Antibody Fv design against a Nocardioides Mce-associated membrane protein

The Fv covers a surface of the Nocardioides Mce-associated membrane protein where helices meet strands and loops, with a mix of hydrophobic, polar and charged side chains. All structures and outcomes here are computed predictions; binding has not been measured.

Target, possibly one domain of the protein: MVVAAWSGLSLRSSTHDADDRDAALEAARRAAQTFTTYDYRELDGSFDALLALGTENFRSSFGEAVKQLRPIIRREKARSSGEVVATALGDSTGDDSVMVLVAMDVRVDNRSAQQGEERRFRLRLALQRIEGEWLLDEIATVT

Starting Fv: VH: QITLKESGPTLVKPTQTLTLTCTFSGFSLSFSYLVASWIRQPPGKALEWLASILGDDQQYYNPSLKSRLTVTKDTSKNQVVLTMTNMDPVDTATYYCARETEDGFDYWGQGTLVTVSS VL: DIQMTQSPSSLSTSVGDRVTITCRASQDISNNLAWYQQKPGKAPKLLIYDASNLHSGVASRFSGSGSGTDFTFTISSLQPEDVATYFCQQRDSSPLTFGQGTKLEIK

Structure prediction before any mutation:
Amino acid sequence: MVVAAWSGLSLRSSTHDADDRDAALEAARRAAQTFTTYDYRELDGSFDALLALGTENFRSSFGEAVKQLRPIIRREKARSSGEVVATALGDSTGDDSVMVLVAMDVRVDNRSAQQGEERRFRLRLALQRIEGEWLLDEIATVT
Amino acid sequence: QITLKESGPTLVKPTQTLTLTCTFSGFSLSFSYLVASWIRQPPGKALEWLASILGDDQQYYNPSLKSRLTVTKDTSKNQVVLTMTNMDPVDTATYYCARETEDGFDYWGQGTLVTVSS
Amino acid sequence: DIQMTQSPSSLSTSVGDRVTITCRASQDISNNLAWYQQKPGKAPKLLIYDASNLHSGVASRFSGSGSGTDFTFTISSLQPEDVATYFCQQRDSSPLTFGQGTKLEIK
Repeated sequence: MVVAAWSGLSLRSSTHDADDRDAALEAARRAAQTFTTYDYRELDGSFDALLALGTENFRSSFGEAVKQLRPIIRREKARSSGEVVATALGDSTGDDSVMVLVAMDVRVDNRSAQQGEERRFRLRLALQRIEGEWLLDEIATVT
Repeated sequence: QITLKESGPTLVKPTQTLTLTCTFSGFSLSFSYLVASWIRQPPGKALEWLASILGDDQQYYNPSLKSRLTVTKDTSKNQVVLTMTNMDPVDTATYYCARETEDGFDYWGQGTLVTVSS
Repeated sequence: DIQMTQSPSSLSTSVGDRVTITCRASQDISNNLAWYQQKPGKAPKLLIYDASNLHSGVASRFSGSGSGTDFTFTISSLQPEDVATYFCQQRDSSPLTFGQGTKLEIK
């Protein structure tokens, strides 16, 4: 009786934490997919979709970066498609903050480079939970 | 106020590899989002775009020089590094780094003259 | 590659004169053209973007016009501090290419 009650409580706690972790991993997967998938003909839509997944901090910082990115992607006539290969939880500094590592296969086509060249990228995503939703706070390439 | 500064050797011998560093300071956004470009100007001649590196570590090169160029970012030092192999006297130029935005190259480093001579 | 051809290659004129410099692209670049000023020993300074838009902090005597392949840069009233080399740059297609420049001097 005592052993069964203890096991039941531990299982419910693990299930709840697992659901939170699964939600963070799915948010990271979606953000990484959106970050690595764009077409020079539809850039504003792609940038808006990514900004919508982010915190105010991300929208502020990445919104400024868009000014620099747009002309380069357009002149290179770049198209990118990403596929998430793996995700892994990293360090957490609290219940509402988590780091996720994402391995991506990314193929980029452009006007003057090799067509369909595929590269493996590793991304580090900082996520913040705000009102029950995991939002992208920062994204960076790691090697 | 963003500033850019080029550093590296001013004299390089033919066939050697040139490595130039551009150091960014005074910016208010994450360095990983900054777009940097390398542009050179031979004495008395037109500017020539060499390479650009995006915030996701994506690089684009002038096709005429692509086999000789590598650009990388070091976010721990707020630096962008250009490597150019097999230097020749015709590569003598002032080398600039610049920030690229939708308006164009709005901030430039002071430039560094690299002379390729034996 | 898109070639950018400027005319004239050099120009000597008087303070207060209207200065006109042209730039021709070897193919249609829409309005994806910028104008730069470069003084000796200095990095270029962006003046005009998207063919006709004045960059922040640039004096209103500078202007640009055109689209497609033919572009014009104008200084409405030349000032002593405008002695420099001026060049266009296409931003439509990789590789980015620059005009050879127009050296502007005062008589």

Binder residues are marked VH or VL, and unmarked residues are the target's. Numbering is sequential along each chain, not by an antibody scheme. Each mutant is made from, and compared with, the best design so far.

1. VH G55V + VH Q59Y + VL L96D. VH G55 and VH Q59 only graze L69 and R119, respectively, while VL L96 rests against R75. The mutant is predicted to bind more weakly and is dropped. The Fv adopts a different pose, in which VL D96 forms a salt bridge with R111 and neither new VH residue holds a steady contact. Lost packing at R75 may contribute, but no edit can be singled out.

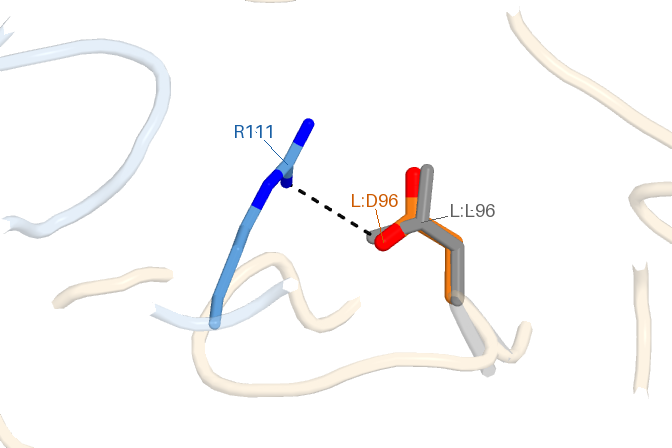
VL L96D near R111, with the old binder laid onto the new pose (old side chain gray, new one orange, target residues blue). Throughout, dashed lines are the polar contacts of just the one model drawn; the text follows the consensus of the predictions, so the two can differ.

2. VH D56F. The aspartate lies against F35. This edit is predicted to stabilize the complex and is carried forward. The phenylalanine keeps F35 and also reaches F121, L123 and T141, while VH D57 gains a salt bridge to R119. This largely hydrophobic patch probably suits a ring better than a carboxylate, which is costly to remove from water.

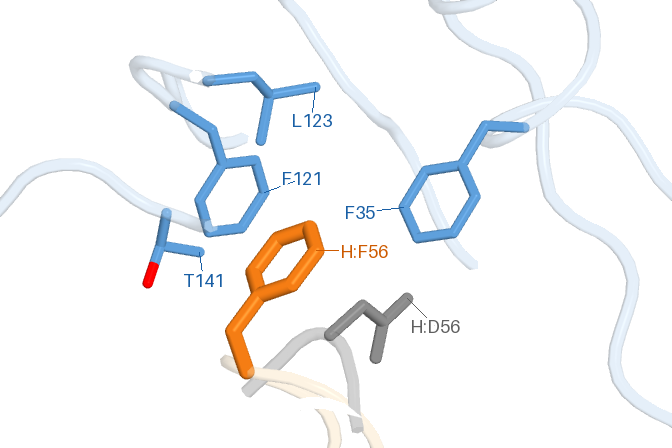
VH D56F with F35, F121, L123 and T141.

3. VH E100K. The glutamate, in CDR-H3, touches I72 and forms a salt bridge with R75. The edit is predicted to be strongly deleterious and is not kept. The mutant cannot be placed reliably on the target, so its contacts are unknown. Reversing the charge plausibly turns attraction to R75 into repulsion.

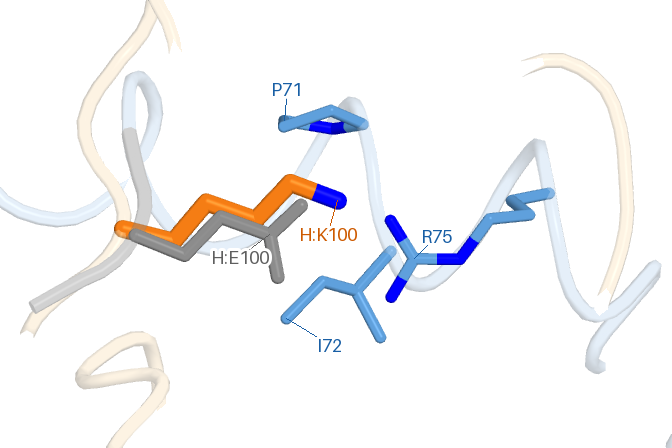
VH E100K laid onto the earlier design's pose, with P71, I72 and R75.

4. VH Y33V. This CDR-H1 tyrosine contacts F62, A65 and I139. The change is predicted to be neutral, and the tyrosine stays. Valine makes no lasting target contact, but VH F31 now meets F58 and S61, which may offset the loss.

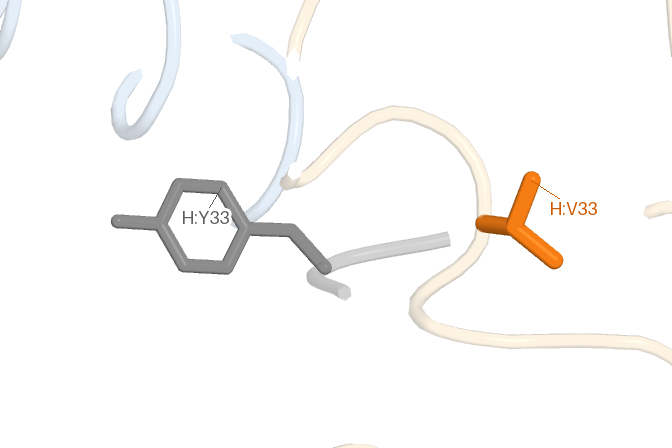
VH Y33V, with the old binder laid onto the new pose.

5. VH Q58W + VL D92Y. VH Q58 hydrogen-bonds to Y38 and touches V108; VL D92 only brushes R75 and R111. Predicted binding is about the same, and neither edit is kept. In a shifted pose, the tryptophan retains both partners and adds A78 and N110, while the tyrosine stays peripheral. VH Y60 loses N110 and VH L29 loses E64, so gains and losses may cancel.

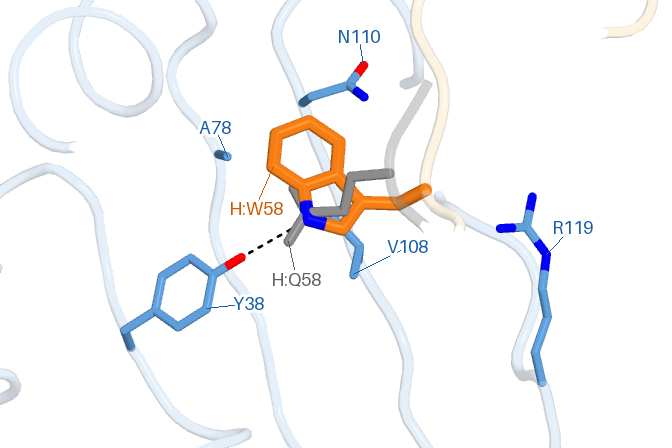
VH Q58W with Y38, A78, V108 and N110.

6. VH V35T + VH Y60F. Both original residues contact I72, and the tyrosine also lies along E76 and N110. The pair is predicted to be beneficial, making this mutant the best design so far. The threonine keeps I72 and hydrogen-bonds to Q68 through both side chain and backbone. The phenylalanine keeps the tyrosine's contacts and adds A78. Either the new hydrogen bonds or the more nonpolar ring could account for the gain.

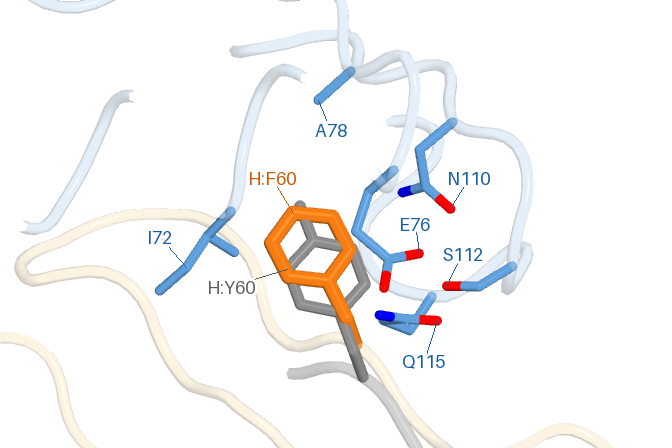
VH Y60F with I72, E76, A78 and N110.

7. VH E100I. The glutamate still sits against I72 and pairs with R75. The edit is predicted to destabilize the complex greatly and is discarded. Isoleucine preserves the I72 contact but cannot form the salt bridge, suggesting that charge matters more here than packing.

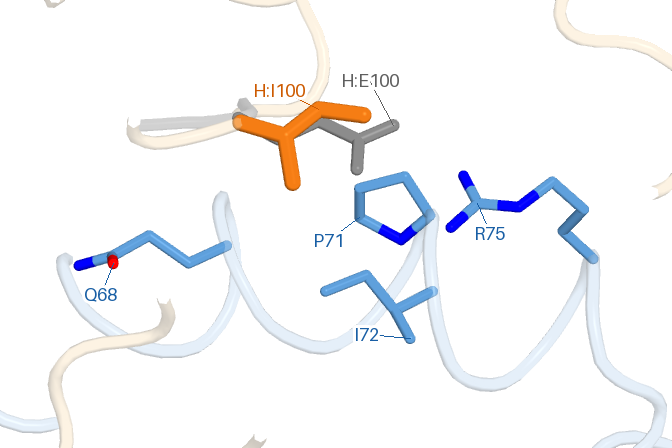
VH E100I with Q68, P71, I72 and R75.

8. VH S30G + VH F60A. The serine hardly reaches E138, whereas the phenylalanine spans I72, E76, A78 and N110. Weaker binding is predicted, so both edits are dropped. The pose shifts, the glycine backbone hydrogen-bonds to T141, and the alanine only grazes E76 and S112. Losing the ring's packing is a likely cost, though glycine may also loosen CDR-H1.

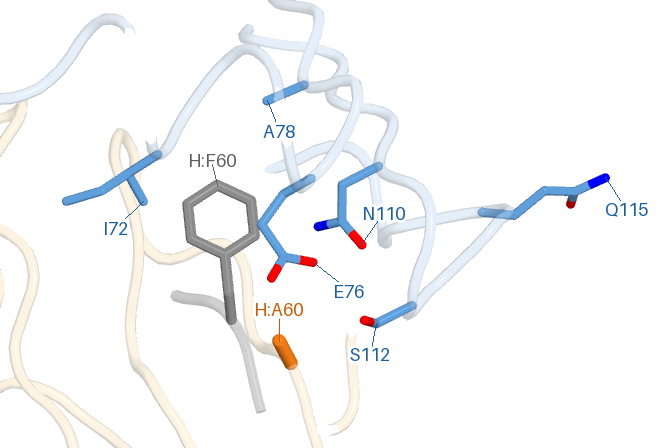
VH F60A with I72, E76, A78 and N110.

9. VH S30Y + VH Y61S. The original residues make only marginal contact, with E138 and S112 respectively. The combination is predicted to be deleterious and is set aside. VH Y30 meets the target's S61, and VH S61 just brushes Q114. Hydrogen bonds from VH Q58 to N110 and from VH Q59 to R119 disappear, which may outweigh the added packing.

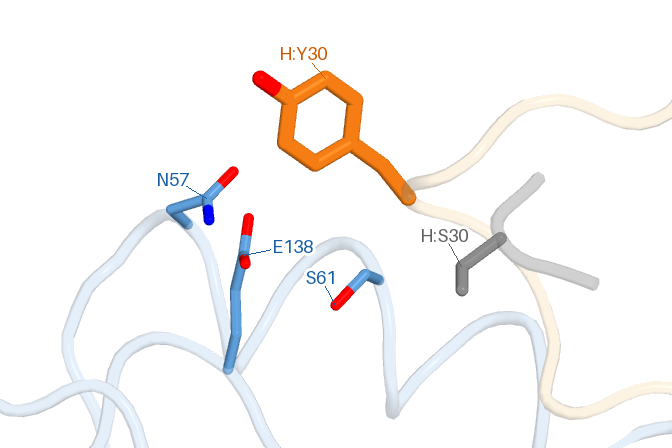
VH S30Y near target N57, S61 and E138, with the old binder laid onto the new pose.

10. VH S30N + VH F60Q. Again the serine skims E138 and the phenylalanine covers I72, E76, A78 and N110. This mutant is predicted to bind more weakly and is not kept. The asparagine remains marginal, while the glutamine hydrogen-bonds to E76 but gives up the ring's other contacts. VH L54 also loses L69 and I73. A polar side chain seems a poor substitute for the ring, although the edits are not separated.

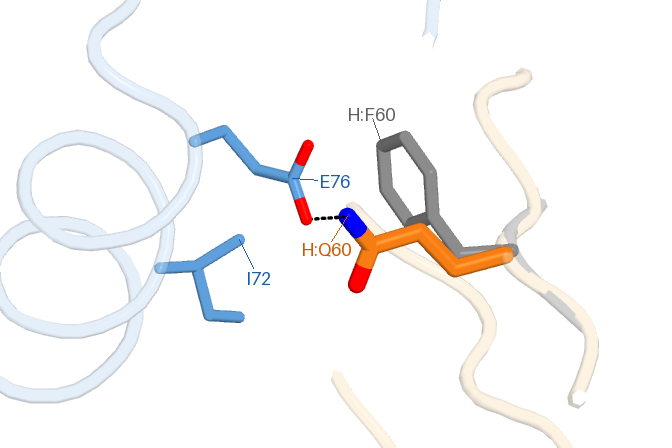
VH F60Q near I72 and E76, with the old binder laid onto the new pose.

11. VH E102K + VL D92Y. VH E102 lies against K67, their backbones hydrogen-bonded, and VL D92 scarcely contacts R75. The pair is predicted to be neutral and is left out. The lysine touches Q68 and P71 and bonds to Q68 through its backbone. The charge reversal is probably tolerated because this glutamate has no salt bridge to lose in the best design so far.

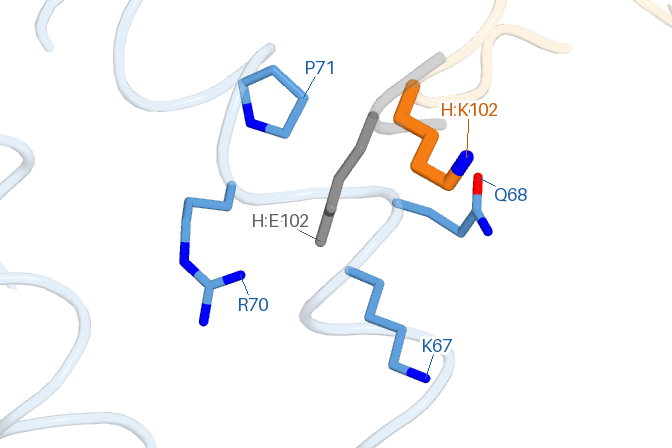
VH E102K with K67, Q68, R70 and P71.

12. VH D57I + VH F60I + VL S93I. VH D57 touches F121 and makes a backbone hydrogen bond to R119. VH F60 contacts I72, E76, A78 and N110, and VL S93 grazes R75. The mutant is predicted to bind more tightly, and all three edits are carried forward. VH I57 settles against F35, T36 and F121, VH I60 retains E76 and N110, and VL I93 meets R111. Replacing another carboxylate at the aromatic patch is a plausible cause, but the individual contributions are unknown.

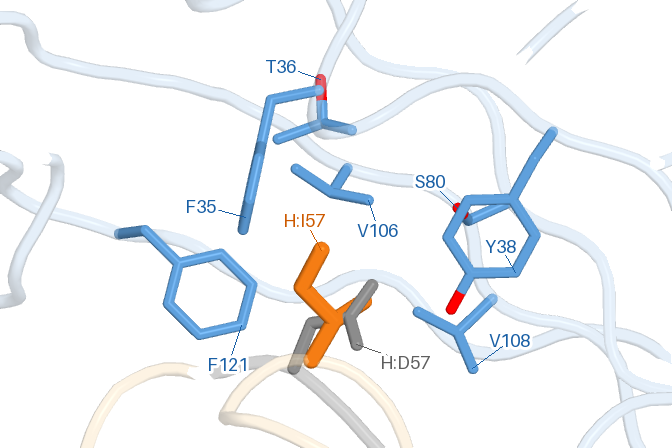
VH D57I with F35, T36, Y38, V108 and F121.

13. VL D92Y. The aspartate sits at the fringe of the interface, just reaching R75. On its own, the edit is predicted to leave stability essentially unchanged, and it is not adopted. The tyrosine is equally remote from R75, so this position appears to contribute little.

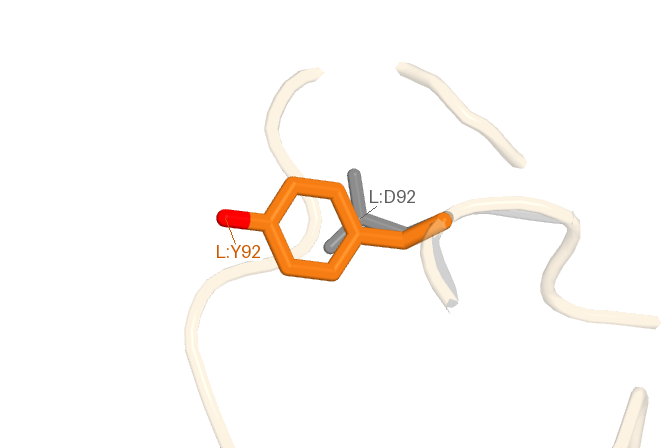
Close-up of VL D92Y.

14. VH E100M + VL I93D. VH E100 contacts I72 and pairs with R75, while VL I93 leans on R111. The edits are predicted to destabilize the complex and are dropped. Methionine keeps only I72, and the aspartate forms a salt bridge with R111. The new ion pair apparently does not make up for the one lost at R75, in line with the other edits of VH E100.

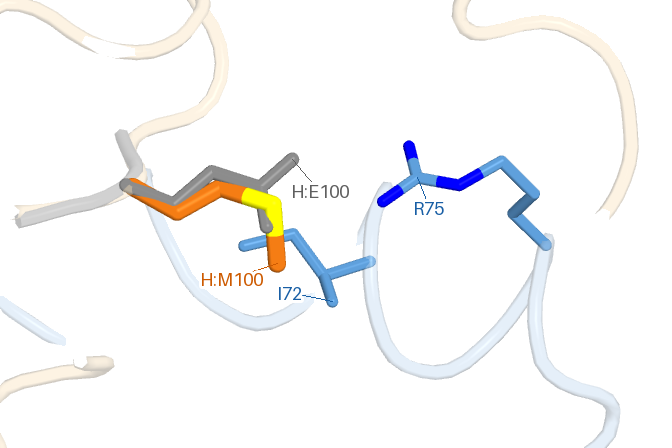
VH E100M with I72 and R75.

15. VH Q59L. The glutamine hydrogen-bonds to N110 through its backbone and to R119 through its side chain. The predicted effect is neutral, so the glutamine stays. Leucine keeps the backbone bond and lies against R119, which gains hydrogen bonds from the backbones of VH F56 and VH I57. These may compensate for the missing amide.

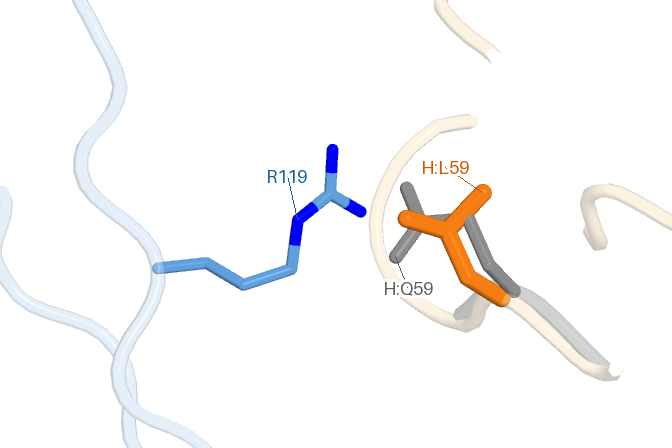
VH Q59L beside R119.

16. VH T101L + VL L96E. The threonine rests on Q68 and the leucine on R75. Together the edits are predicted to be deleterious, and neither is kept. VH L101 still touches Q68, and VL E96 keeps R75 and adds a salt bridge to it. These local contacts do not explain the result. The cost may lie in CDR-H1, where VH S32 loses its hydrogen bond to I139 and VH Y33 loses F58 and S61.

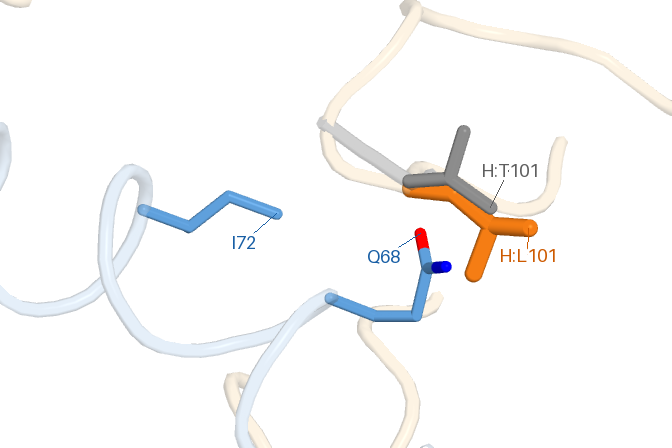
VH T101L with Q68 and I72.

The best design overall is mutant 12, which differs from the start by VH V35T + VH D56F + VH D57I + VH Y60I + VL S93I. It is predicted to bind far more tightly than the starting Fv, and its interface is modelled with confidence.

Final Fv: VH: QITLKESGPTLVKPTQTLTLTCTFSGFSLSFSYLTASWIRQPPGKALEWLASILGFIQQIYNPSLKSRLTVTKDTSKNQVVLTMTNMDPVDTATYYCARETEDGFDYWGQGTLVTVSS VL: DIQMTQSPSSLSTSVGDRVTITCRASQDISNNLAWYQQKPGKAPKLLIYDASNLHSGVASRFSGSGSGTDFTFTISSLQPEDVATYFCQQRDISPLTFGQGTKLEIK

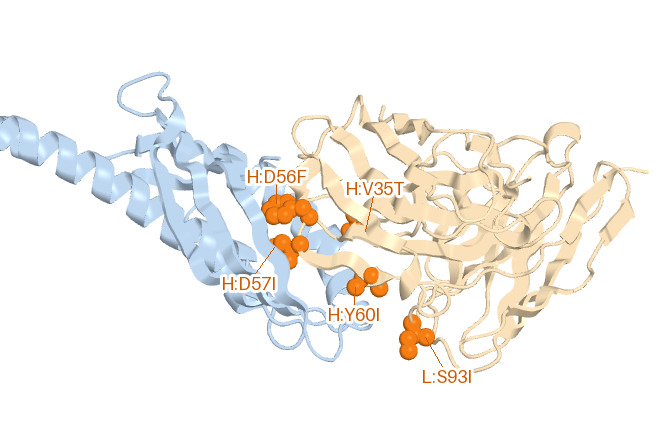
The final complex, with the target pale blue, the binder pale orange and side chains that differ from the start as orange spheres.

Against this target, the predictions favor a hydrophobic CDR-H2 together with a specific salt bridge from CDR-H3. The clearest evidence is for phenylalanine at VH 56, over F35, F121 and L123, and for glutamate at VH 100, paired with R75. Support from combined edits extends to isoleucine at VH 57 and VL 93, threonine at VH 35 beside I72, and a sizeable nonpolar residue at VH 60 against E76 and N110. VH 33, VH 58, VH 59, VH 102 and VL 92 tolerate the substitutions tried.

Above all, the predictions argue against removing or reversing the charge at VH 100. More tentatively, since each comes with other edits, they disfavor alanine or glutamine at VH 60, replacements of VH S30, and an acidic residue in place of VL L96, even when it forms a new salt bridge.